# Designing a minibinder for an alphaproteobacterial target

The target is Twin-arginine translocation pathway signal, from Alphaproteobacteria.

Target sequence: MFDKAKSRRGFLGLGLSAAATLVVSNPVEAAVRRMPERHIHLYNTHTGETLKSVYWAEGHYQTKSIAQISRFLRDHRNNQVHPMDPKLLDMMNSVQRKMGAKGPIHIICGYRSPATNAIMASLSDGVATQSLHTQGKAVDIRLPGHATRHVGKAALSLKAGGVGIYPASDFVHIDTGRVRTW

Starting binder: QIPIKVYIRPRYIILRYELGKGRYVFLLYDKKTGTISFWVVDAKGQISQVSESEVDSEIADAFLEKLKEVQ

A model of the two together, with the target as the first chain:
């Protein structure tokens, strides 16, 4: 089909000229490549682990970083790992920036395996049987030095998903589901 | 004799026994995988998976008998 020997790949010399071509061929790509990186700095309150990672750079989510963050946010009770929704990381990044927080975000709960969630739901009417924590789409966080209500307001202002505010336990639930609050 | 609470859910059959003071032992039967797991909740509310041998044998036996009854 391709007399494909003439394809742009057969142009290995193009790899040699790519830098010059990049500058000329697409100013939108250049602008996107210059956008600030997105990073995350997390402390896991159950495992004591800390993670600092750039998860979005040059216009793309960084697959290896997302996998590393997903392992960090695992269910600590049985070490089950689930892929975390990258949009959830964007919510955490945005909340931290809006609050001007300098230290790590404290993770109270990340992924919650279906078994763990079933146990929790049997002990409390407040735990949903189909929690977004079981889908890698929710996280419970706190920002030390910042009031729970203020963190919740920052999360709500994003209009990016669900926000639950728990002052007594000092955390905010955020998720990538429908925009809602409780 | 051993008062076991039963919860039937789409994926799990959950058997729960309260040891007192916020402590619990659980058996979970996973209908999707056909497997059994044991779990404990301590007085601080911390949940962990344990082996059957870590559960009191009378409680484990009572759970297994109850599971047979509800299937």
């Amino acid at each position: 089909m391709f007399d494909k020997a003439k394809s742009r790949r057969g142009f290995l010399g193009l790899g040699l000229s790519a830098a010059a071509t990049l500058v000329v061929s697409n100013p939108v790509e250049a602008a996107v490549r210059r956008m600030p990186e997105r990073h995350i700095h997390l402390y896991n309150t159950h495992t004591g682990e800390t993670l600092k990672s750039v998860y979005w750079a040059e216009g793309h989510y960084q697959t290896k970083s997302i996998a590393q963050i997903s392992r960090f946010l695992r269910d600590h009770r049985n070490n089950q790992v689930h892929p975390m929704d990258p949009k959830l990381l964007d919510m955490m990044n945005s909340v931290q920036r809006k609050m001007g927080a300098k230290g790590p975000i404290h993770i109270i709960c990340g992924y919650r395996s279906p078994a763990t969630n079933a146990i929790m739901a049997s002990l409390s009417d407040g735990v949903a049987t189909q929690s977004l924590h079981t889908q890698g789409k929710a996280v419970d966080i706190r920002l030390p030095g910042h009031a729970t209500r203020h963190v919740g307001k920052a999360a709500l202002s994003l209009k990016a998903g669900g926000v639950g505010i728990y002052p007594a336990s000092d955390f905010v639930h955020i998720d990538t589901g429908r925009v809602r609050t409780w | 004799q051993i008062p076991i609470k039963v919860y039937i859910r789409p994926r799990y059959i959950i058997l729960r026994y309260e040891l007192g003071k916020g402590r619990y032992v659980f058996l979970l039967y996973d209908k999707k995988t056909g497997t059994i797991s044991f779990w404990v909740v301590d007085a601080k509310g911390q949940i962990s998976q344990v082996s059957e041998s870590e559960v009191d044998s009378e409680i484990a036996d009572a759970f297994l008998e109850k599971l047979k009854e509800v299937q």

All structures and binding effects described here are predicted, not measured.

## The binder's sheet and the target's 114–123 stretch

Binder Phe26, on strand 3, packs against target Ile119 and Leu123. Can you say whether the replacement F26L raises predicted binding?

Result: It does, greatly, and this candidate becomes the incumbent, the best design so far. Leu26 keeps only Ile119, but binder Ile14, Trp39 and Ile47 gain target Ser122, Thr116 and Leu123, respectively. The smaller side chain probably lets the sheet settle closer.

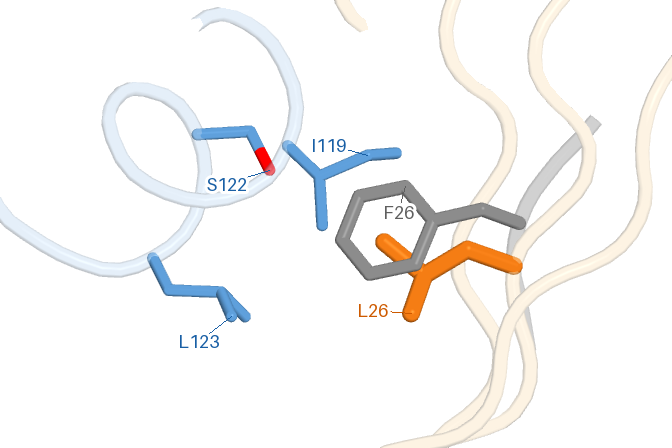
F26L beside target Ile119, Ser122 and Leu123, with old side chains gray, new ones orange and target residues blue. These views use one predicted model apiece and draw its polar contacts as dashes; a bond that most other predictions lack is treated as absent in the text.

On the same strand, binder Tyr24 touches target Leu123, and binder Leu28 touches target Ala115 and Ile119. Is the Y24S/L28D candidate predicted to bind less well than the incumbent?

Result: Yes, far less well. No reliable binding arrangement emerges. Losing a ring and putting a charge against nonpolar residues could both be costly.

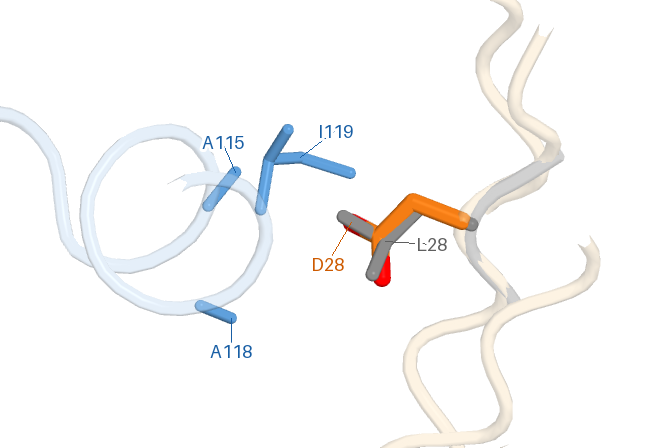
L28D overlaid on the incumbent's pose, near target Ala115, Ala118 and Ile119.

Binder Arg16, on strand 2, hydrogen-bonds to the backbone of target Ser122, while binder Val40 has no consistent target contact. After R16K and V40T, does predicted binding go down?

Result: No, it goes up, and both replacements are carried forward. Lys16 keeps the hydrogen bond and Thr40 stays off the interface, so the contacts do not explain the gain.

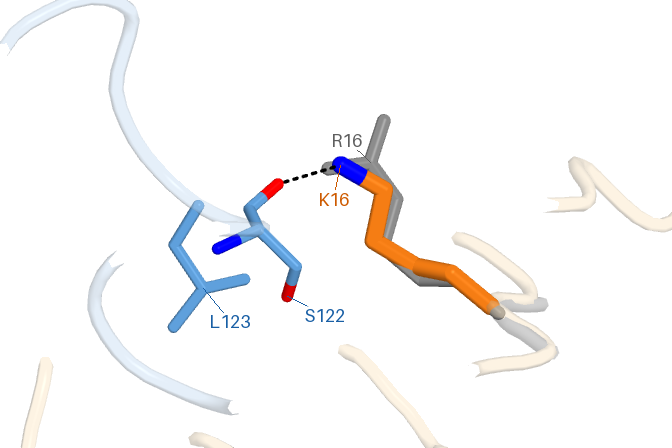
R16K beside target Ser122 and Leu123.

## Around target Arg77 and the helical face

On strand 5, binder Ile47 packs against target Arg77, Ile119, Met120 and Leu123, and binder Ser48 grazes Arg77. Good or bad for predicted binding: I47V with S48D?

Result: Neither, so the incumbent stays. The modelled binder shifts, however, with Val47 against target Ala31, Arg34 and Met35 and Asp48 lacking a regular partner. This tie therefore does not show that valine suits the original site.

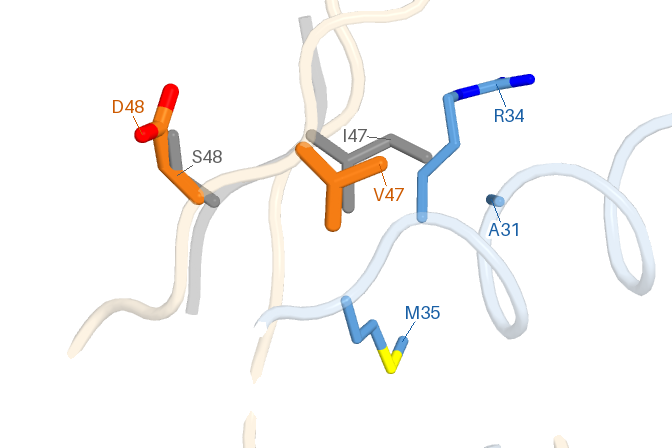
I47V and S48D near target Ala31, Arg34 and Met35, with the incumbent overlaid on the new pose.

Binder Tyr7, on strand 1, now only brushes target Ser122. Binder Ser48 grazes target Arg77, and Ser51 lies in a binder loop without lasting target contact. Can you say whether Y7F, S48M and S51P together raise predicted binding?

Result: They do, and all three join the incumbent. Phe7 packs against Ser122 and Met48 against Arg77, while Pro51 stays clear. Methionine can lie along arginine's hydrocarbon stem, which may help, but no single replacement can be credited.

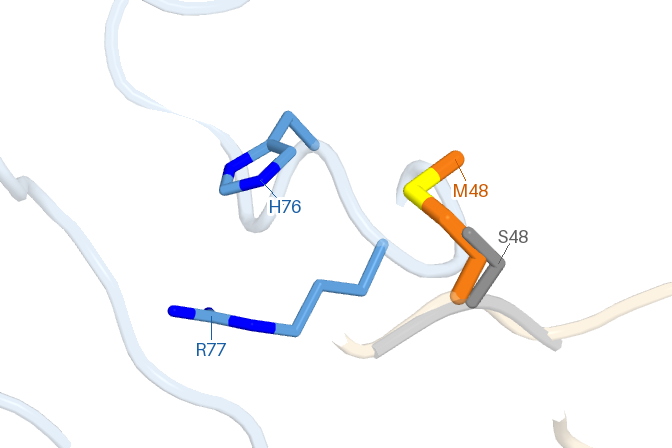
S48M beside target His76 and Arg77.

Binder Tyr24 rests on target Leu123, and binder Gln46 has no settled partner. Is the Y24F/Q46L candidate predicted to bind less well?

Result: No, about as well, and the incumbent is retained. Phe24 keeps Leu123, suggesting that the hydroxyl is dispensable. Leu46 skims target His76, while binder Val41 loses target Leu123 and binder Ile47 loses target Ile119.

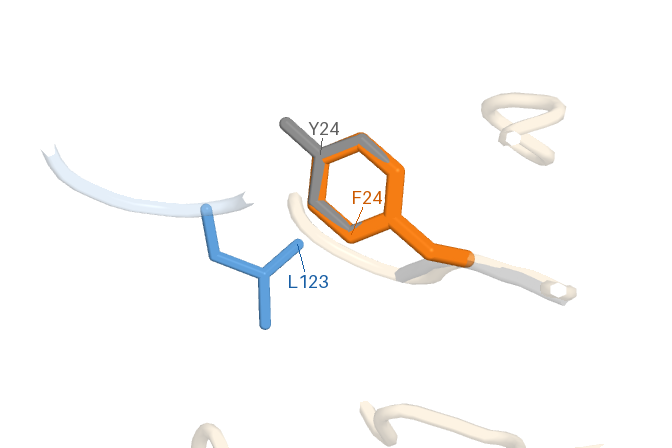
Y24F beside target Leu123.

## Strand 2 and its neighbours

Binder Tyr12 packs against target Pro114 and Ala118 and hydrogen-bonds to the backbone of Ala115. Binder Val41 touches target Leu123. Binder Gln49 touches target Asn78 and shares a backbone-to-backbone hydrogen bond with Arg77. After Y12F, V41T and Q49D, does predicted binding fall?

Result: Yes, steeply, with no dependable placement of the binder. Phenylalanine lacks the hydrogen-bonding hydroxyl, threonine brings polarity to a nonpolar contact, and aspartate adds charge. Any of these could contribute.

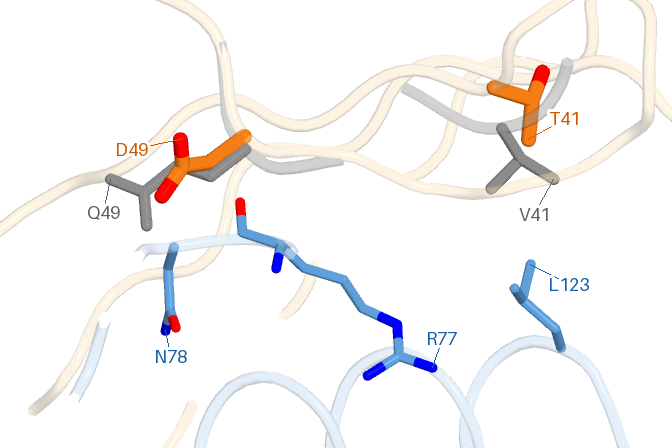
Q49D and V41T overlaid on the incumbent's pose, near target Arg77, Asn78 and Leu123.

Binder Tyr12 meets target Pro114, Ala115 and Ala118, and nearby binder Ile14 covers target Ala118, Ile119 and Ser122. Good or bad for predicted binding: Y12G with I14Y?

Result: Very bad. The complex can no longer be modelled with confidence. Glycine removes the side chain and tends to destabilize strands, while Tyr14 may crowd the target helix.

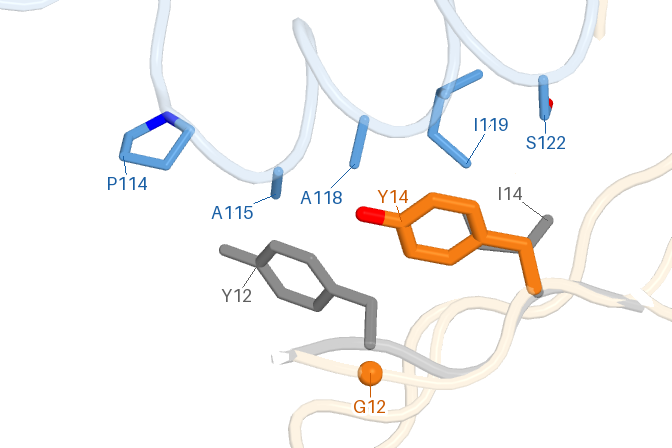
I14Y and Y12G overlaid on the incumbent's pose, near target Pro114, Ala115, Ala118, Ile119 and Ser122.

Binder Leu28 spans target Ala115 and Ile119. Can you say whether L28V raises predicted binding?

Result: It doesn't; it lowers it sharply. Val28 reaches only Ile119, binder Leu26 loses that same residue, and binder Trp39 loses target Thr116. Being nonpolar is apparently not enough here: leucine's reach seems to support the surrounding packing.

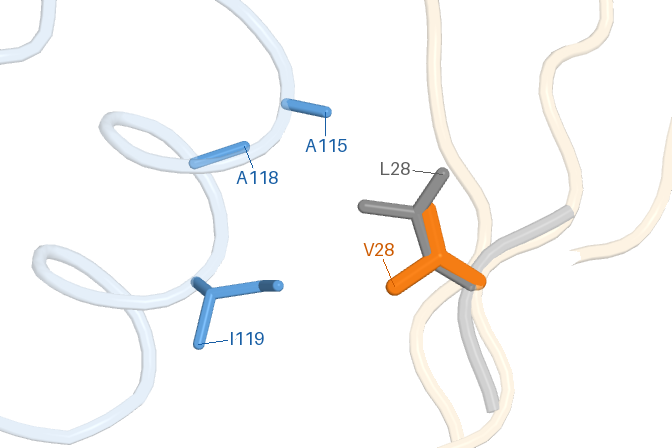
L28V beside target Ala115, Ala118 and Ile119.

Binder Tyr12 engages target Pro114, Ala115 and Ala118, while binder Met48 lies against target Arg77. Is the Y12S/M48S candidate predicted to bind less well?

Result: Yes, much less well. The binder sits differently, and neither serine holds a target contact. Serine has a hydroxyl but probably cannot substitute for tyrosine's ring and length, though the loss of Met48 may also count.

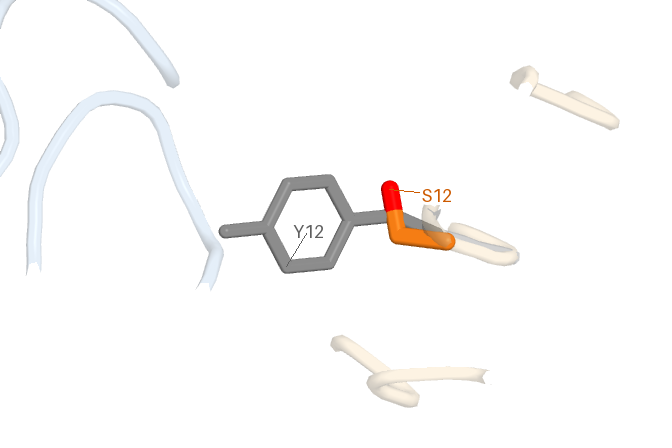
Y12S with the incumbent overlaid on the new pose and no target residue near enough to draw.

Binder Phe7 touches target Ser122, as does binder Ile14, which also covers target Ala118 and Ile119. After F7T and I14L, does predicted binding go down?

Result: No, it stays about level, and the incumbent stands. Thr7 leaves the interface and Leu14 keeps only Ser122. The lost contacts appear dispensable in this combination.

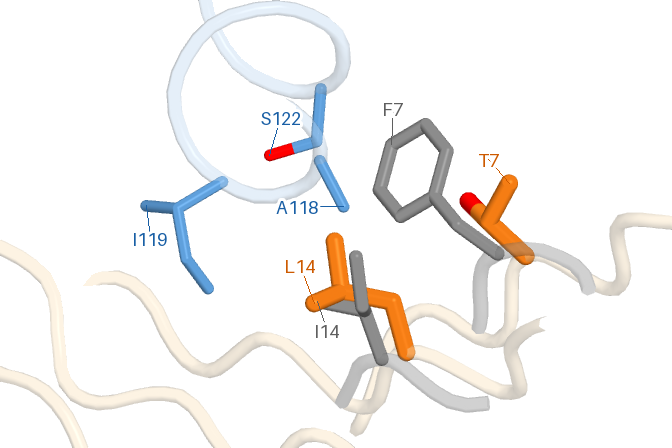
I14L and F7T near target Ala118, Ile119 and Ser122.

## Strands 3 to 5, from target Arg77 to Leu123

Binder Gln46 lacks a stable partner, whereas binder Ile47 bridges target Arg77, Ile119, Met120 and Leu123. Good or bad for predicted binding: Q46F with I47D?

Result: Very bad. Asp47 forms a salt bridge with Arg77 but gives up the three nonpolar partners, and Phe46 finds none. Contacts also shift around target Ser122, which binder Arg9 gains and binder Phe7 and Ile14 lose. The charge pair probably cannot repay the lost packing.

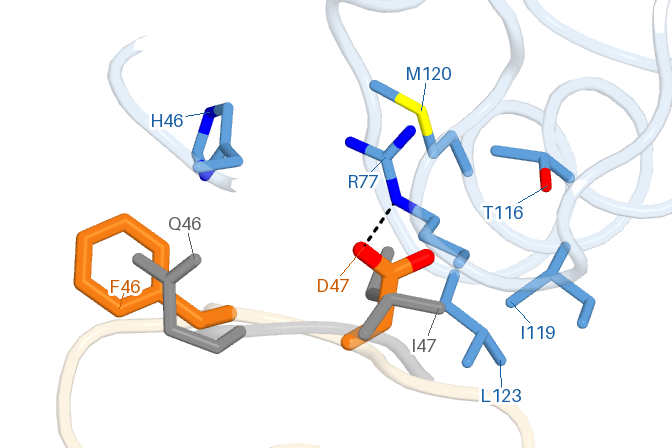
I47D and Q46F near target His46, Arg77, Thr116, Ile119, Met120 and Leu123.

Binder Trp39, on strand 4, covers target Asn78, Ala115, Thr116 and Ile119, and binder Met48 packs against target Arg77. Can you say whether W39F with M48Y raises predicted binding?

Result: It doesn't; binding is predicted to be far weaker. Phe39 retains only Ile119, and Tyr48 just grazes Arg77. A single ring seems too small to reach both the target's loop and its helix, although either replacement could be responsible.

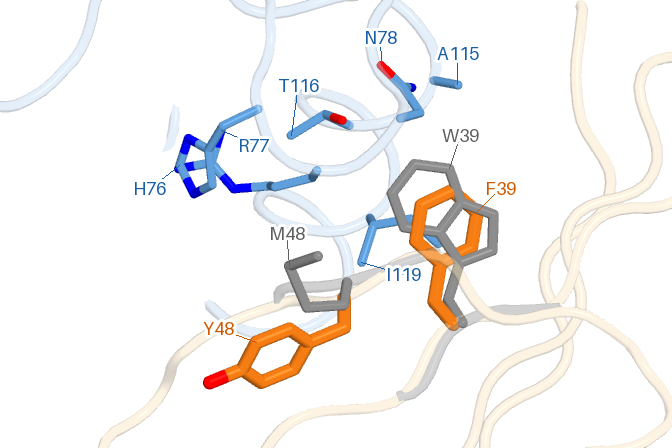
W39F and M48Y near target His76, Arg77, Asn78, Ala115, Thr116 and Ile119.

Binder Leu26 packs against target Ile119. Is the L26R candidate predicted to bind less well?

Result: Yes, by a wide margin, and its position on the target becomes uncertain. Arginine likely brings both excess length and a charge into a tight nonpolar space, consistent with leucine's advantage over the bulkier phenylalanine.

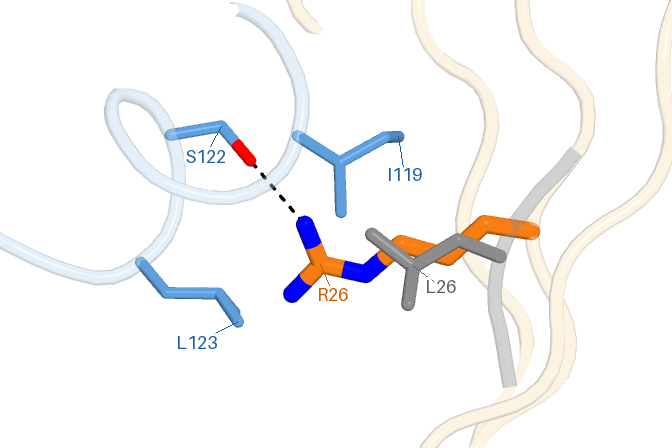
L26R with target Ile119, Ser122 and Leu123.

Binder Val41, on strand 4, touches target Leu123. After V41L, does predicted binding drop?

Result: Yes, it drops. Despite being larger, Leu41 loses the contact, while binder Leu26 picks up Leu123. Valine's compact shape, branched close to the backbone, may fit this strand position better.

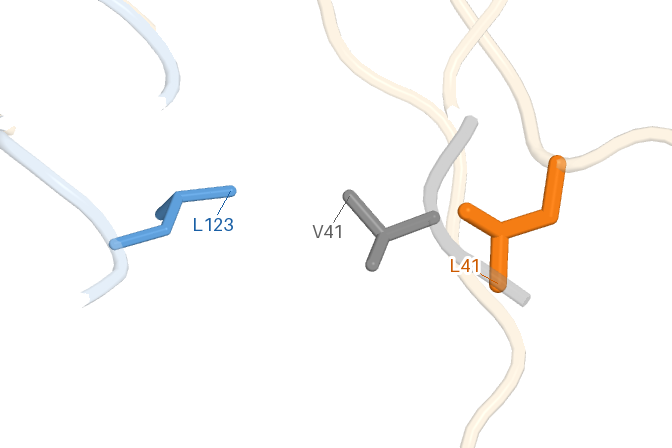
V41L with target Leu123.

Binder Gln46 makes no persistent contact, and binder Ile47 sits among target Arg77, Ile119, Met120 and Leu123. Good or bad for predicted binding: Q46M with I47Y?

Result: Bad. Met46 reaches target His46, and Tyr47 hydrogen-bonds to target Ser124 while keeping Ile119 and Met120. However, Tyr47 loses Arg77 and Leu123, and binder Ile14 loses target Ala118 and Ser122, among other shifts. The large ring may push the sheet out of position.

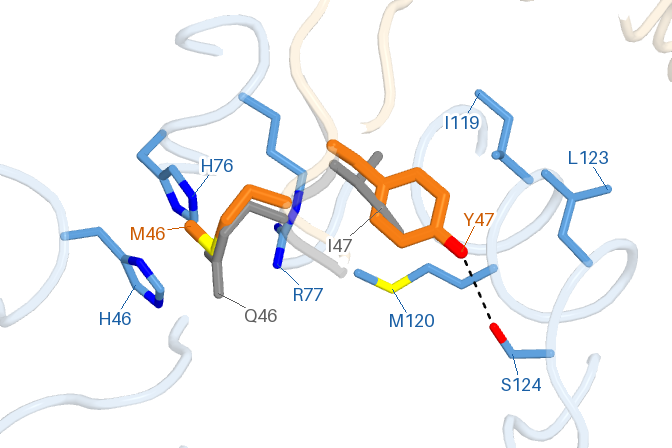
I47Y and Q46M near target His46, His76, Arg77, Ile119, Met120, Leu123 and Ser124.

Binder Ile14 covers target Ala118, Ile119 and Ser122, binder Leu28 spans target Ala115 and Ile119, and binder Ile47 meets target Arg77, Ile119, Met120 and Leu123. Can you say whether I14F, L28A and I47M together raise predicted binding?

Result: They don't; they lower it greatly. Phe14 keeps the same partners and Met47 trades Leu123 for target Thr116, but Ala28 loses contact. Binder Lys16 also loses its hydrogen bond, and binder Trp39 loses target Asn78. Shortening position 28 is a plausible cause, given L28V, but is not isolated here.

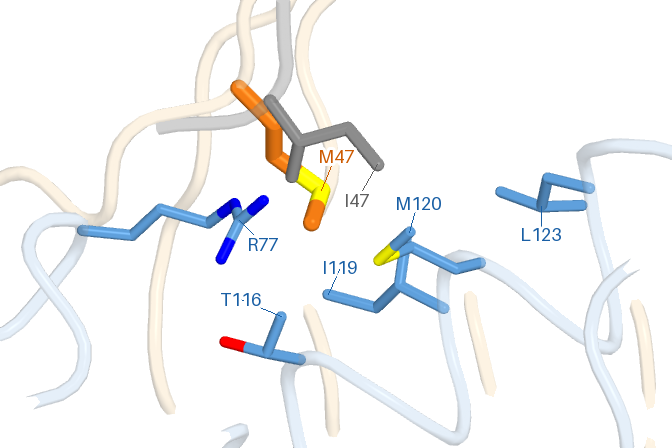
I47M beside target Arg77, Thr116, Ile119, Met120 and Leu123.

## The whole interface

The best design carries Y7F, R16K, F26L, V40T, S48M and S51P. It has a confidently modelled interface and is predicted to bind far better than the starting binder.

Final binder: QIPIKVFIRPRYIILKYELGKGRYVLLLYDKKTGTISFWTVDAKGQIMQVPESEVDSEIADAFLEKLKEVQ

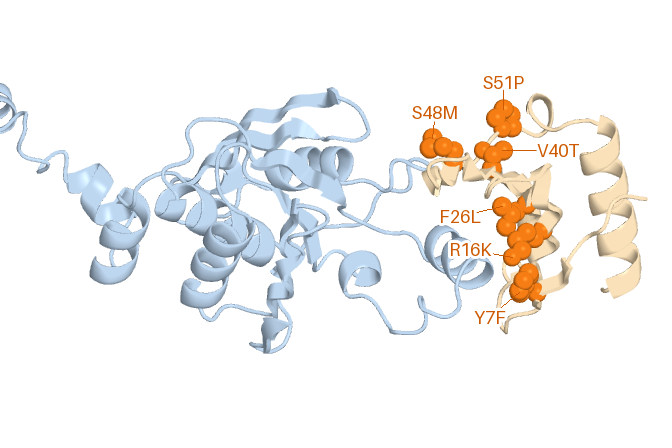
The final complex, with the target pale blue, the binder pale orange and side chains that differ from the start as orange spheres.

The predictions favor a closely fitted, mostly nonpolar sheet against the target's helical residues from Pro114 to Leu123, centred on Ile119. Single replacements give the clearest evidence: the binder does best with leucine at 26, leucine at 28 and valine at 41.

Combined replacements suggest keeping binder Tyr12 for its ring and backbone hydrogen bond, Trp39 for its breadth, and Ile47 to link the target helix with Arg77. Binder Met48 and Gln49 hold the target's Arg77–Asn78 loop, and Lys16 bonds to the backbone of target Ser122. Binder positions 7 and 14 appear more forgiving, and either tyrosine or phenylalanine seems to serve at 24.

The predictions argue against charge at binder positions 26, 28 and 47, shorter side chains at 12, 28 and 39, and extra bulk at 26, 41 and 47. They also discourage giving up nonpolar packing for a new salt bridge or hydrogen bond.